Interviewer: A phenylalanine on a short helix of the target meets three of the binder's side chains at once. The target is a YrhB domain-containing protein from Comamonadaceae, possibly just one domain of it, and the binder is a nanobody, numbered sequentially along its chain.

The target sequence: MTITRNEATALVQSTVNQLASAAGDVFLIQPEFTVEVANGWVFFYNSEEFVRTGEPSAALAGNGPIFVTLEGKVHALATHTSWEKQLASL

The starting nanobody: EVQLVESGGGLVQPGGSLRLSCTASGMIFGRNAMGWYRQAPGNQRELAATINDDGYPIYADSVKGRFTISRDKNTVYLQMNSLKPEDTAVYYCHLLILLSYGDNVFYWGQGTQVTVSS

Structure prediction before any mutation:
């Protein structure tokens, strides 16, 4: 029933790959920002160019974090409210 | 405003070691990562190593096992062992602050030359 962090990461990488394909880009998870919470994990991502090079113009805008529950449910979070508040209302 | 103060570069023979340091002067709020990107002449800048505020390190494959990043609050250290000529580059300290709304704030150091040559 409960998934591992590695399994959650794979779900998120699949999710961001789909987003990147729609945008004609390549996205990578920023594992240094992954947050473990009581009922899952919150993942952050950016463009591959930004992650690999740090180039400011490659940084994404509107790339809301992705919450994955211990059960493996994936929630794409909005950017208009902090992820902490969004999790509290779930 | 945050400023990054770097030190520790130099000239070293292959197989040698160097230790870089970088201190962020100013207030850092929220989750963040500090570390180094490096740029050799004629090449694109690339990540070498980064470490977040909880001590979680990320290394480029090219430096794994040879470089060790560590952090004490706003100061980050890069221990570079078993240096090779291909490690020759300017090493730029980098601070990335991840805002709760998903935006990023970035700061760059002035760069520190590391030269590995006989």
């Amino acid at each position: 029933m409960t998934i591992t962090r590695n399994e959650a990461t794979a779900l998120v990488q699949s999710t961001v790959n789909q987003l990147a394909s729609a945008a004609g880009d390549v996205f990578l998870i920023q594992p240094e920002f992954t947050v473990e919470v009581a009922n899952g994990w919150v993942f952050f991502y950016n463009s591959e160019e930004f992650v690999r090079t740090g180039e400011p113009s490659a940084a994404l805008a509107g790339n809301g974090p992705i919450f994955v529950t211990l059960e493996g449910k994936v929630h794409a979070l909005a950017t208009h409210t902090s992820w902490e508040k969004q999790l509290a209302s779930l | 405003e945050v400023q990054l103060v770097e030190s520790g570069g130099g000239l070293v023979q292959p197989g040698g070691s160097l230790r870089l340091s970088c201190t962020a002067s100013g207030m850092i709020f929220g989750r963040n990562a500090m570390g180094w990107y490096r740029q050799a002449p004629g090449n694109q800048r690339e990540l070498a190593a980064t470490i977040n505020d909880d001590g979680y390190p990320i290394y480029a494959d090219s430096v794994k096992g040879r470089f060790t990043i560590s952090r004490d609050k706003n100061t980050v250290y890069l221990q570079m062992n078993s240096l090779k000529p291909e490690d020759t580059a300017v090493y730029y300290c980098h601070l990335l602050i991840l805002l709760s709304y998903g935006d990023n704030v970035f700061y760059w150091g002035q760069g520190t030359q590391v030269t590995v040559s006989s």

How do they fit together?

Designer: That phenylalanine is the target's F33, touched by the binder's A33, L96 and L98. CDR2 covers target P31 and E32, the framework lies along V51 to G54, and CDR3 reaches F50 and the loop around S82. The structures come from a model, and every effect on binding is computed from them rather than measured.

Interviewer: Does F106Y, in the binder's CDR3, reduce the predicted affinity?

Designer: Yes, it reduces it. F106 rests against the target's F50 and P56, whereas the tyrosine mutant cannot be placed reliably. The added hydroxyl may suit that nonpolar patch poorly, but there are no contacts to confirm it.

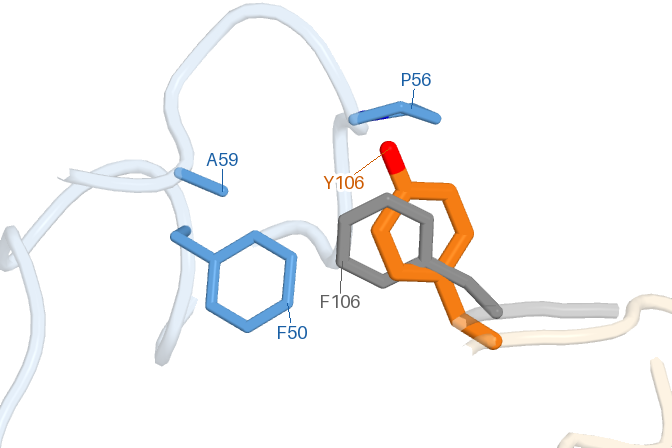
F106Y near target F50, P56 and A59, with the old side chain gray, the new one orange and target residues blue. Throughout, dashed lines are the polar contacts of just the one model drawn; the description keeps to bonds found in a majority of the models.

Interviewer: Does S100D, also in CDR3, leave predicted binding unchanged?

Designer: Yes, essentially unchanged. Serine touches target S82 and hydrogen-bonds to E84. Aspartate keeps S82 but trades the bond for a negative charge near E84, which looks unfavorable yet costs nothing evident. The starting design remains the current lead.

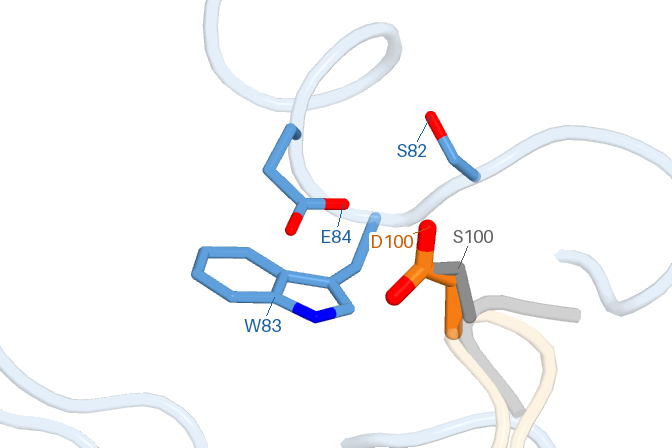
S100D beside target S82, W83 and E84.

Interviewer: Suppose F106L were present. Would the model expect a poorer binder?

Designer: No, about as good as before. Leucine touches target G54 instead of F50 and P56. The binder's N104 gains F50 and a hydrogen bond to Q30, while its A33 loses F33 and Y56 loses E32. These shifts may cancel out.

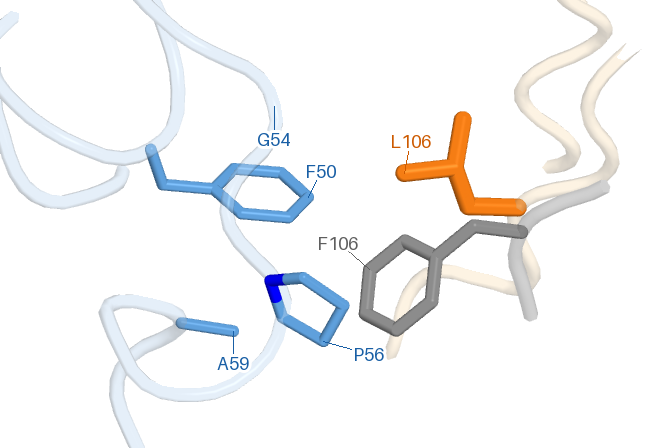
F106L with target F50, G54, P56 and A59.

Interviewer: Does Y101T, in CDR3, push the predicted affinity up or down?

Designer: Up. Tyrosine lies against target H80, T81 and S82, and threonine only against T79. However, the binder's N104 now hydrogen-bonds to Q30 and N46 and touches F50, so the smaller residue may let CDR3 settle better. This mutant becomes the current lead.

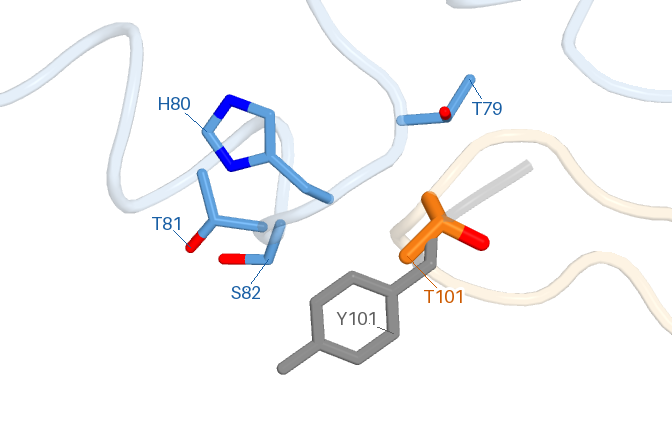
Y101T along target T79, H80, T81 and S82.

Interviewer: On that background, does S100K lower the predicted affinity?

Designer: Yes, it does. In the current lead, S100 touches target S82 and forms a backbone-to-backbone hydrogen bond with W83. Lysine keeps both and adds a salt bridge to E84, so the contacts don't explain the decline. An added charge pair is no guarantee of improvement.

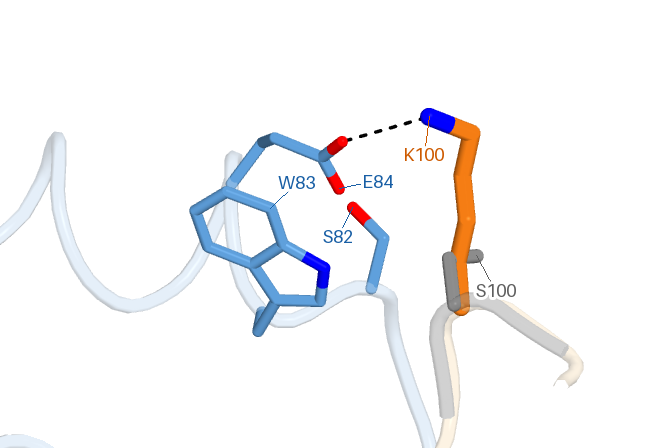
S100K beside target S82, W83 and E84.

Interviewer: Does computed binding hold steady with S100L?

Designer: No, it goes down. Leucine also keeps S82 and the W83 bond, but the binder's N104 loses its contact with target F50. Perhaps a bulkier side chain here nudges the rest of the loop.

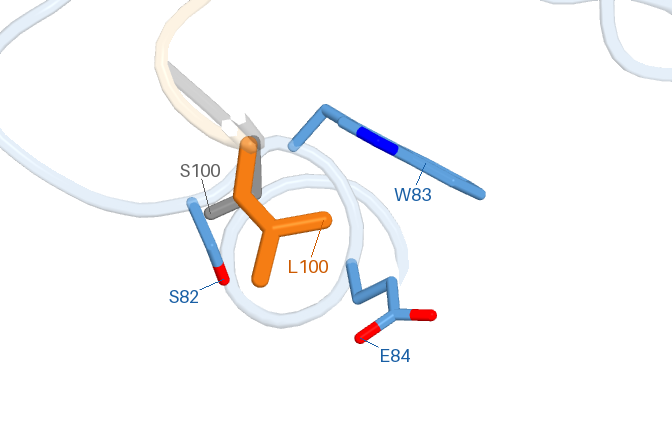
S100L with target S82, W83 and E84.

Interviewer: Suppose the binder had R31H, in CDR1. Would it be predicted to bind more poorly?

Designer: Yes, more poorly. Arginine touches target F33 and hydrogen-bonds to the backbone of T34. Histidine keeps only F33, probably because it lacks the reach for that bond.

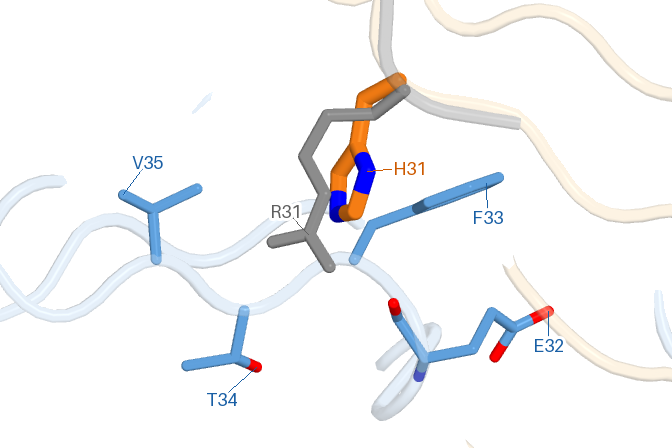
R31H near target E32, F33, T34 and V35.

Interviewer: Which way does F106S move the modelled affinity?

Designer: Down. The current lead's F106 covers target F50, P56 and A59, while serine just grazes F50. The binder's R45 gains a hydrogen bond to the G54 backbone, but its Y37 loses R52. The trouble could be the missing ring or the new polar group.

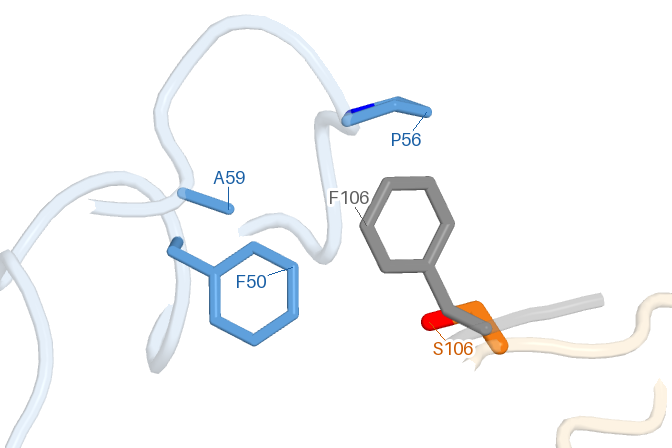
F106S facing target F50, P56 and A59.

Interviewer: Does F106A weaken predicted binding?

Designer: No, it leaves it about as is, although alanine makes no lasting contact with the target. The ring therefore looks dispensable, and the hydroxyl becomes the likelier problem with serine, as with tyrosine. The current lead keeps F106.

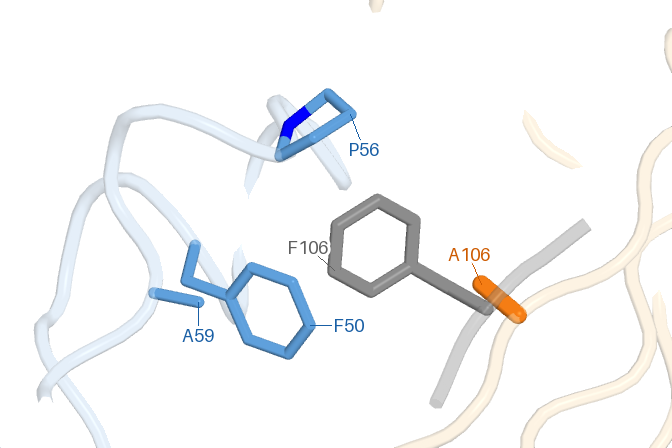
F106A facing target F50, P56 and A59.

Interviewer: Is predicted binding the same with G102Y, in CDR3?

Designer: No, it falls. Glycine only brushes target F44, N63 and P65. Tyrosine presses against F44, P65 and T79 and hydrogen-bonds to the backbones of T81 and W83. But the binder's S100 loses S82 and W83, and T101 loses T79, so the ring seems to displace its own neighbors.

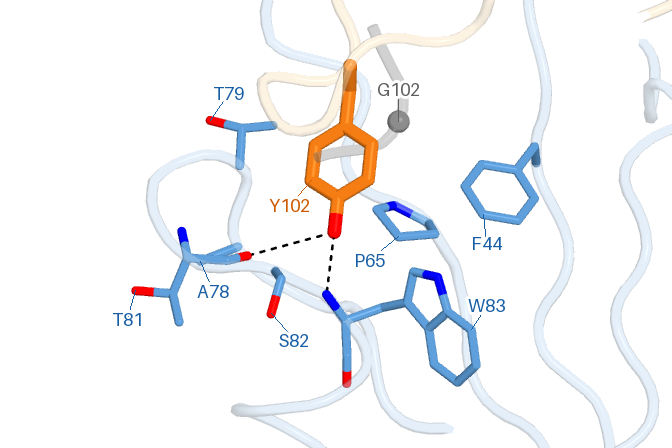
G102Y among target F44, P65, A78, T79, T81, S82 and W83.

Interviewer: With F106K, would the model expect a poorer binder?

Designer: Yes, a far poorer one. Phenylalanine sits against F50, P56 and A59, but with lysine no dependable bound arrangement emerges. I infer that a charge is especially unwelcome on this patch, since taking water away from it is costly.

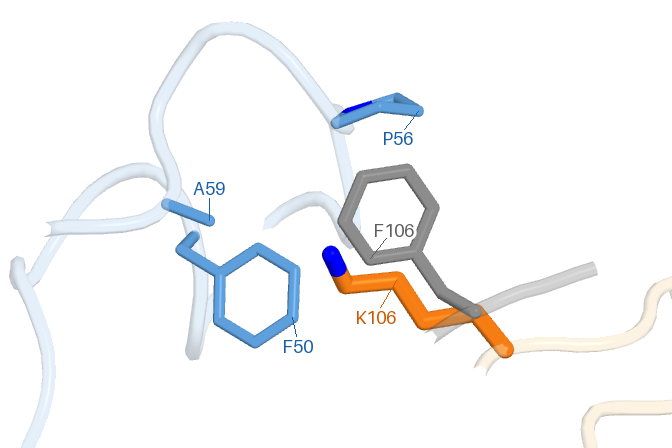
F106K near target F50, P56 and A59.

Interviewer: What's your view of S100F: predicted affinity up or down?

Designer: Down. Phenylalanine still touches target S82 but loses serine's backbone bond to W83. Lysine, leucine and phenylalanine all fare worse here, while aspartate was tolerated in the starting design, which suggests size matters more than charge.

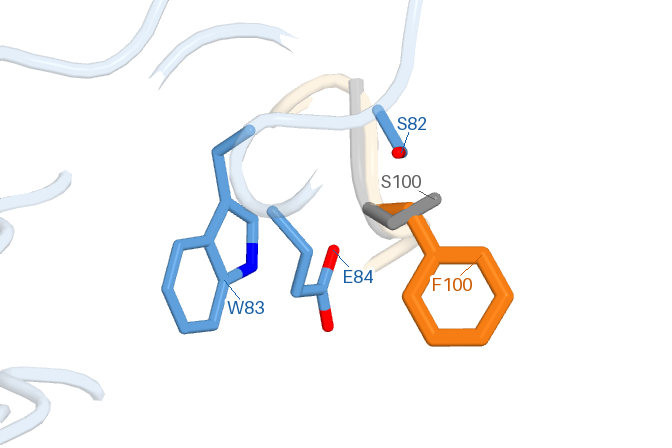
S100F beside target S82, W83 and E84.

Interviewer: Does G102S reduce the computed affinity?

Designer: No, it stays about level. Serine skims the same target residues as glycine, plus G64. The binder's T101 loses T79 and N104 loses both hydrogen bonds, while R45 gains a salt bridge to E55 that may compensate. The current lead keeps glycine.

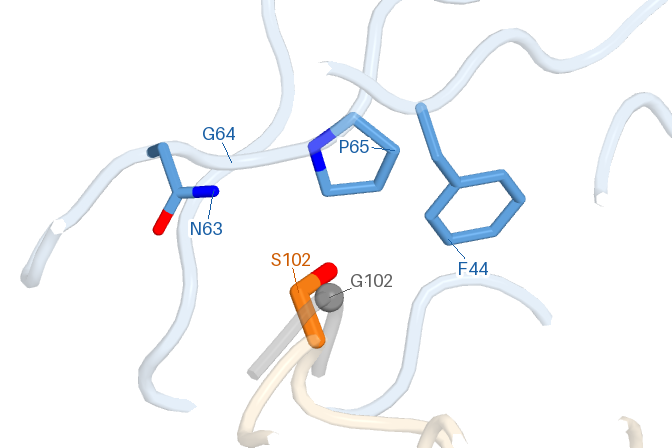
G102S near target F44, N63, G64 and P65.

Interviewer: Does T101Q leave predicted binding where it is?

Designer: No, it drops. Glutamine keeps threonine's contact with target T79 and adds T81, but the binder's N104 loses Q30, N46 and F50. Those contacts are also absent with tyrosine at 101 in the starting design, so a compact residue here seems to help N104 into place.

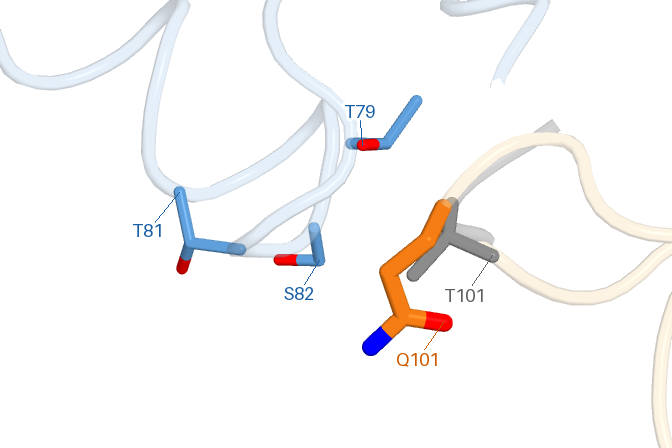
T101Q along target T79, T81 and S82.

Interviewer: Suppose CDR1 carried A33M. Would predicted binding suffer?

Designer: Yes, it would. Methionine touches target F33 just as alanine does. The binder's T101 picks up T81, but N104 loses its bonds to Q30 and N46. The extra bulk may shift how the nanobody sits.

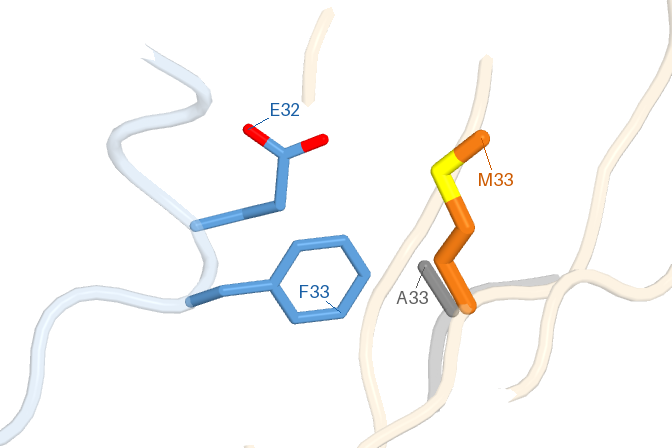
A33M against target E32 and F33.

Interviewer: Does G102E send the predicted affinity up or down?

Designer: Down, by a lot. Glycine lies lightly against F44, N63 and P65, and the glutamate mutant has no trustworthy placement. With serine tolerated and tyrosine not, I suspect limited room, made worse by a charge near nonpolar residues.

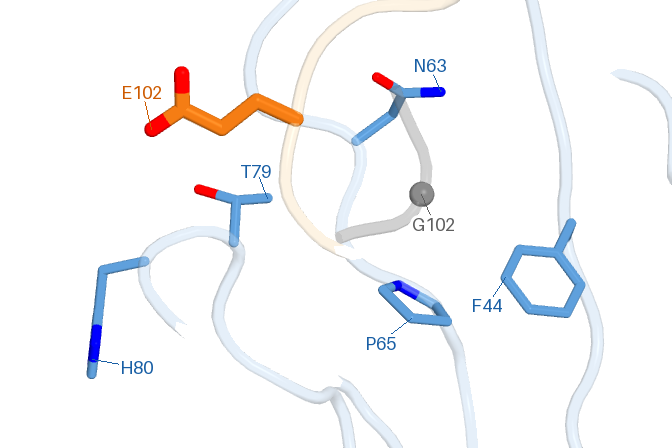
G102E laid onto the earlier design's pose, with target F44, N63, P65, T79 and H80.

Interviewer: Does F106L reduce the predicted affinity now that T101 is present?

Designer: No, it again leaves it much as is. Leucine keeps target F50 and exchanges P56 and A59 for G54. That fits a position that accepts nonpolar residues of various sizes. The current lead stands.

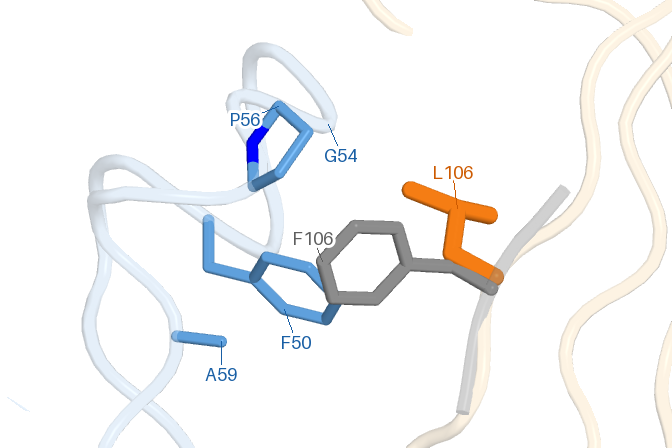
F106L in the T101 background, with target F50, G54, P56 and A59.

Interviewer: Is modelled binding unaffected by D103G, in CDR3?

Designer: No, it goes up. Aspartate makes only glancing contact with target G62 and N63. Glycine still brushes N63, and the backbone of the binder's G102 gains a hydrogen bond to it. Added flexibility or the removal of an unpaired charge could be responsible. This mutant, with T101 and G103, becomes the current lead.

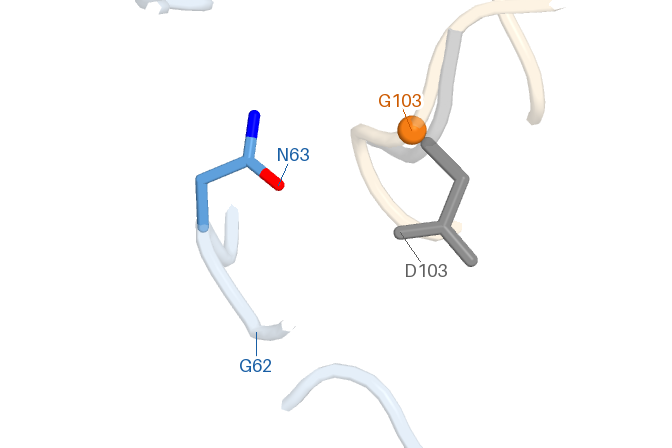
D103G beside target G62 and N63.

Interviewer: Suppose N104Q were added in CDR3. Would the predicted binder be poorer?

Designer: No, better. Asparagine hydrogen-bonds to target Q30 and N46 and touches F50. Glutamine keeps both bonds and adds one to the backbone of Y45, plausibly through its extra length. That appears to outweigh losing the F50 contact and the bond from the binder's G102 to N63. The mutation is kept.

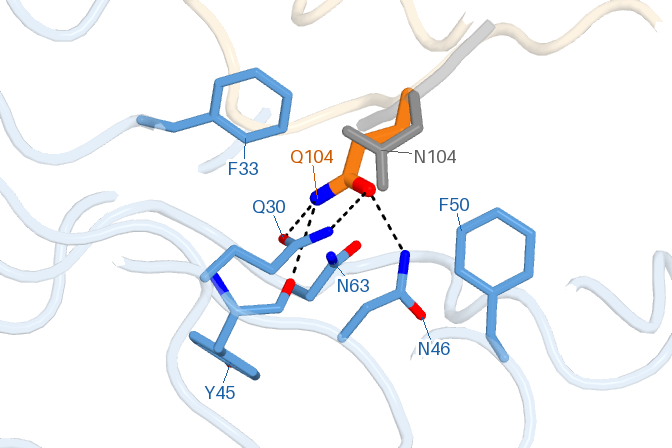
N104Q among target Q30, F33, Y45, N46, F50 and N63.

Interviewer: Which design comes out best overall?

Designer: That one, carrying Y101T, D103G and N104Q. It is predicted to bind far better than the start, and its modelled interface is confident.

The final sequence: EVQLVESGGGLVQPGGSLRLSCTASGMIFGRNAMGWYRQAPGNQRELAATINDDGYPIYADSVKGRFTISRDKNTVYLQMNSLKPEDTAVYYCHLLILLSTGGQVFYWGQGTQVTVSS

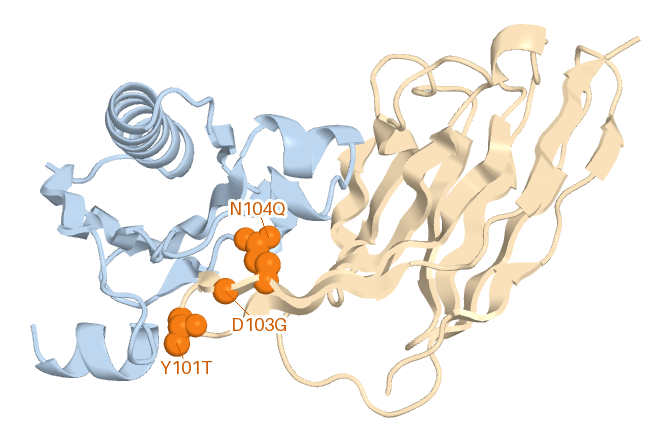
The whole final complex, with the target pale blue, the binder pale orange and the side chains that differ from the start as orange spheres.

Interviewer: So what does this target want from a binder?

Designer: The predictions favor a nonpolar core, with the binder's A33, L96 and L98 around target F33, and the leucines also reaching F50 and F44. The binder's N52, Y56 and I58 cover the P31 and E32 patch, while Y37, Q44, L47 and W108 hold V51 to G54. Of all these, only A33 is varied, so the rest are supported by contacts alone.

In CDR1, the model prefers alanine to methionine at 33, and arginine at 31, which reaches the target's backbone. In CDR3, it favors a small residue at 100 beside S82 and W83, threonine at 101 against T79 and T81, glycine or serine at 102, and glycine at 103. Position 104 does best with glutamine, bonding to Q30, N46 and the Y45 backbone, and 106 with something nonpolar near F50.

The predictions argue against bulk at 100 to 102, hydroxyls at 106, and above all glutamate at 102 or lysine at 106. A side chain that gains contacts of its own can still be a poor choice when the rest of the loop loses its hold.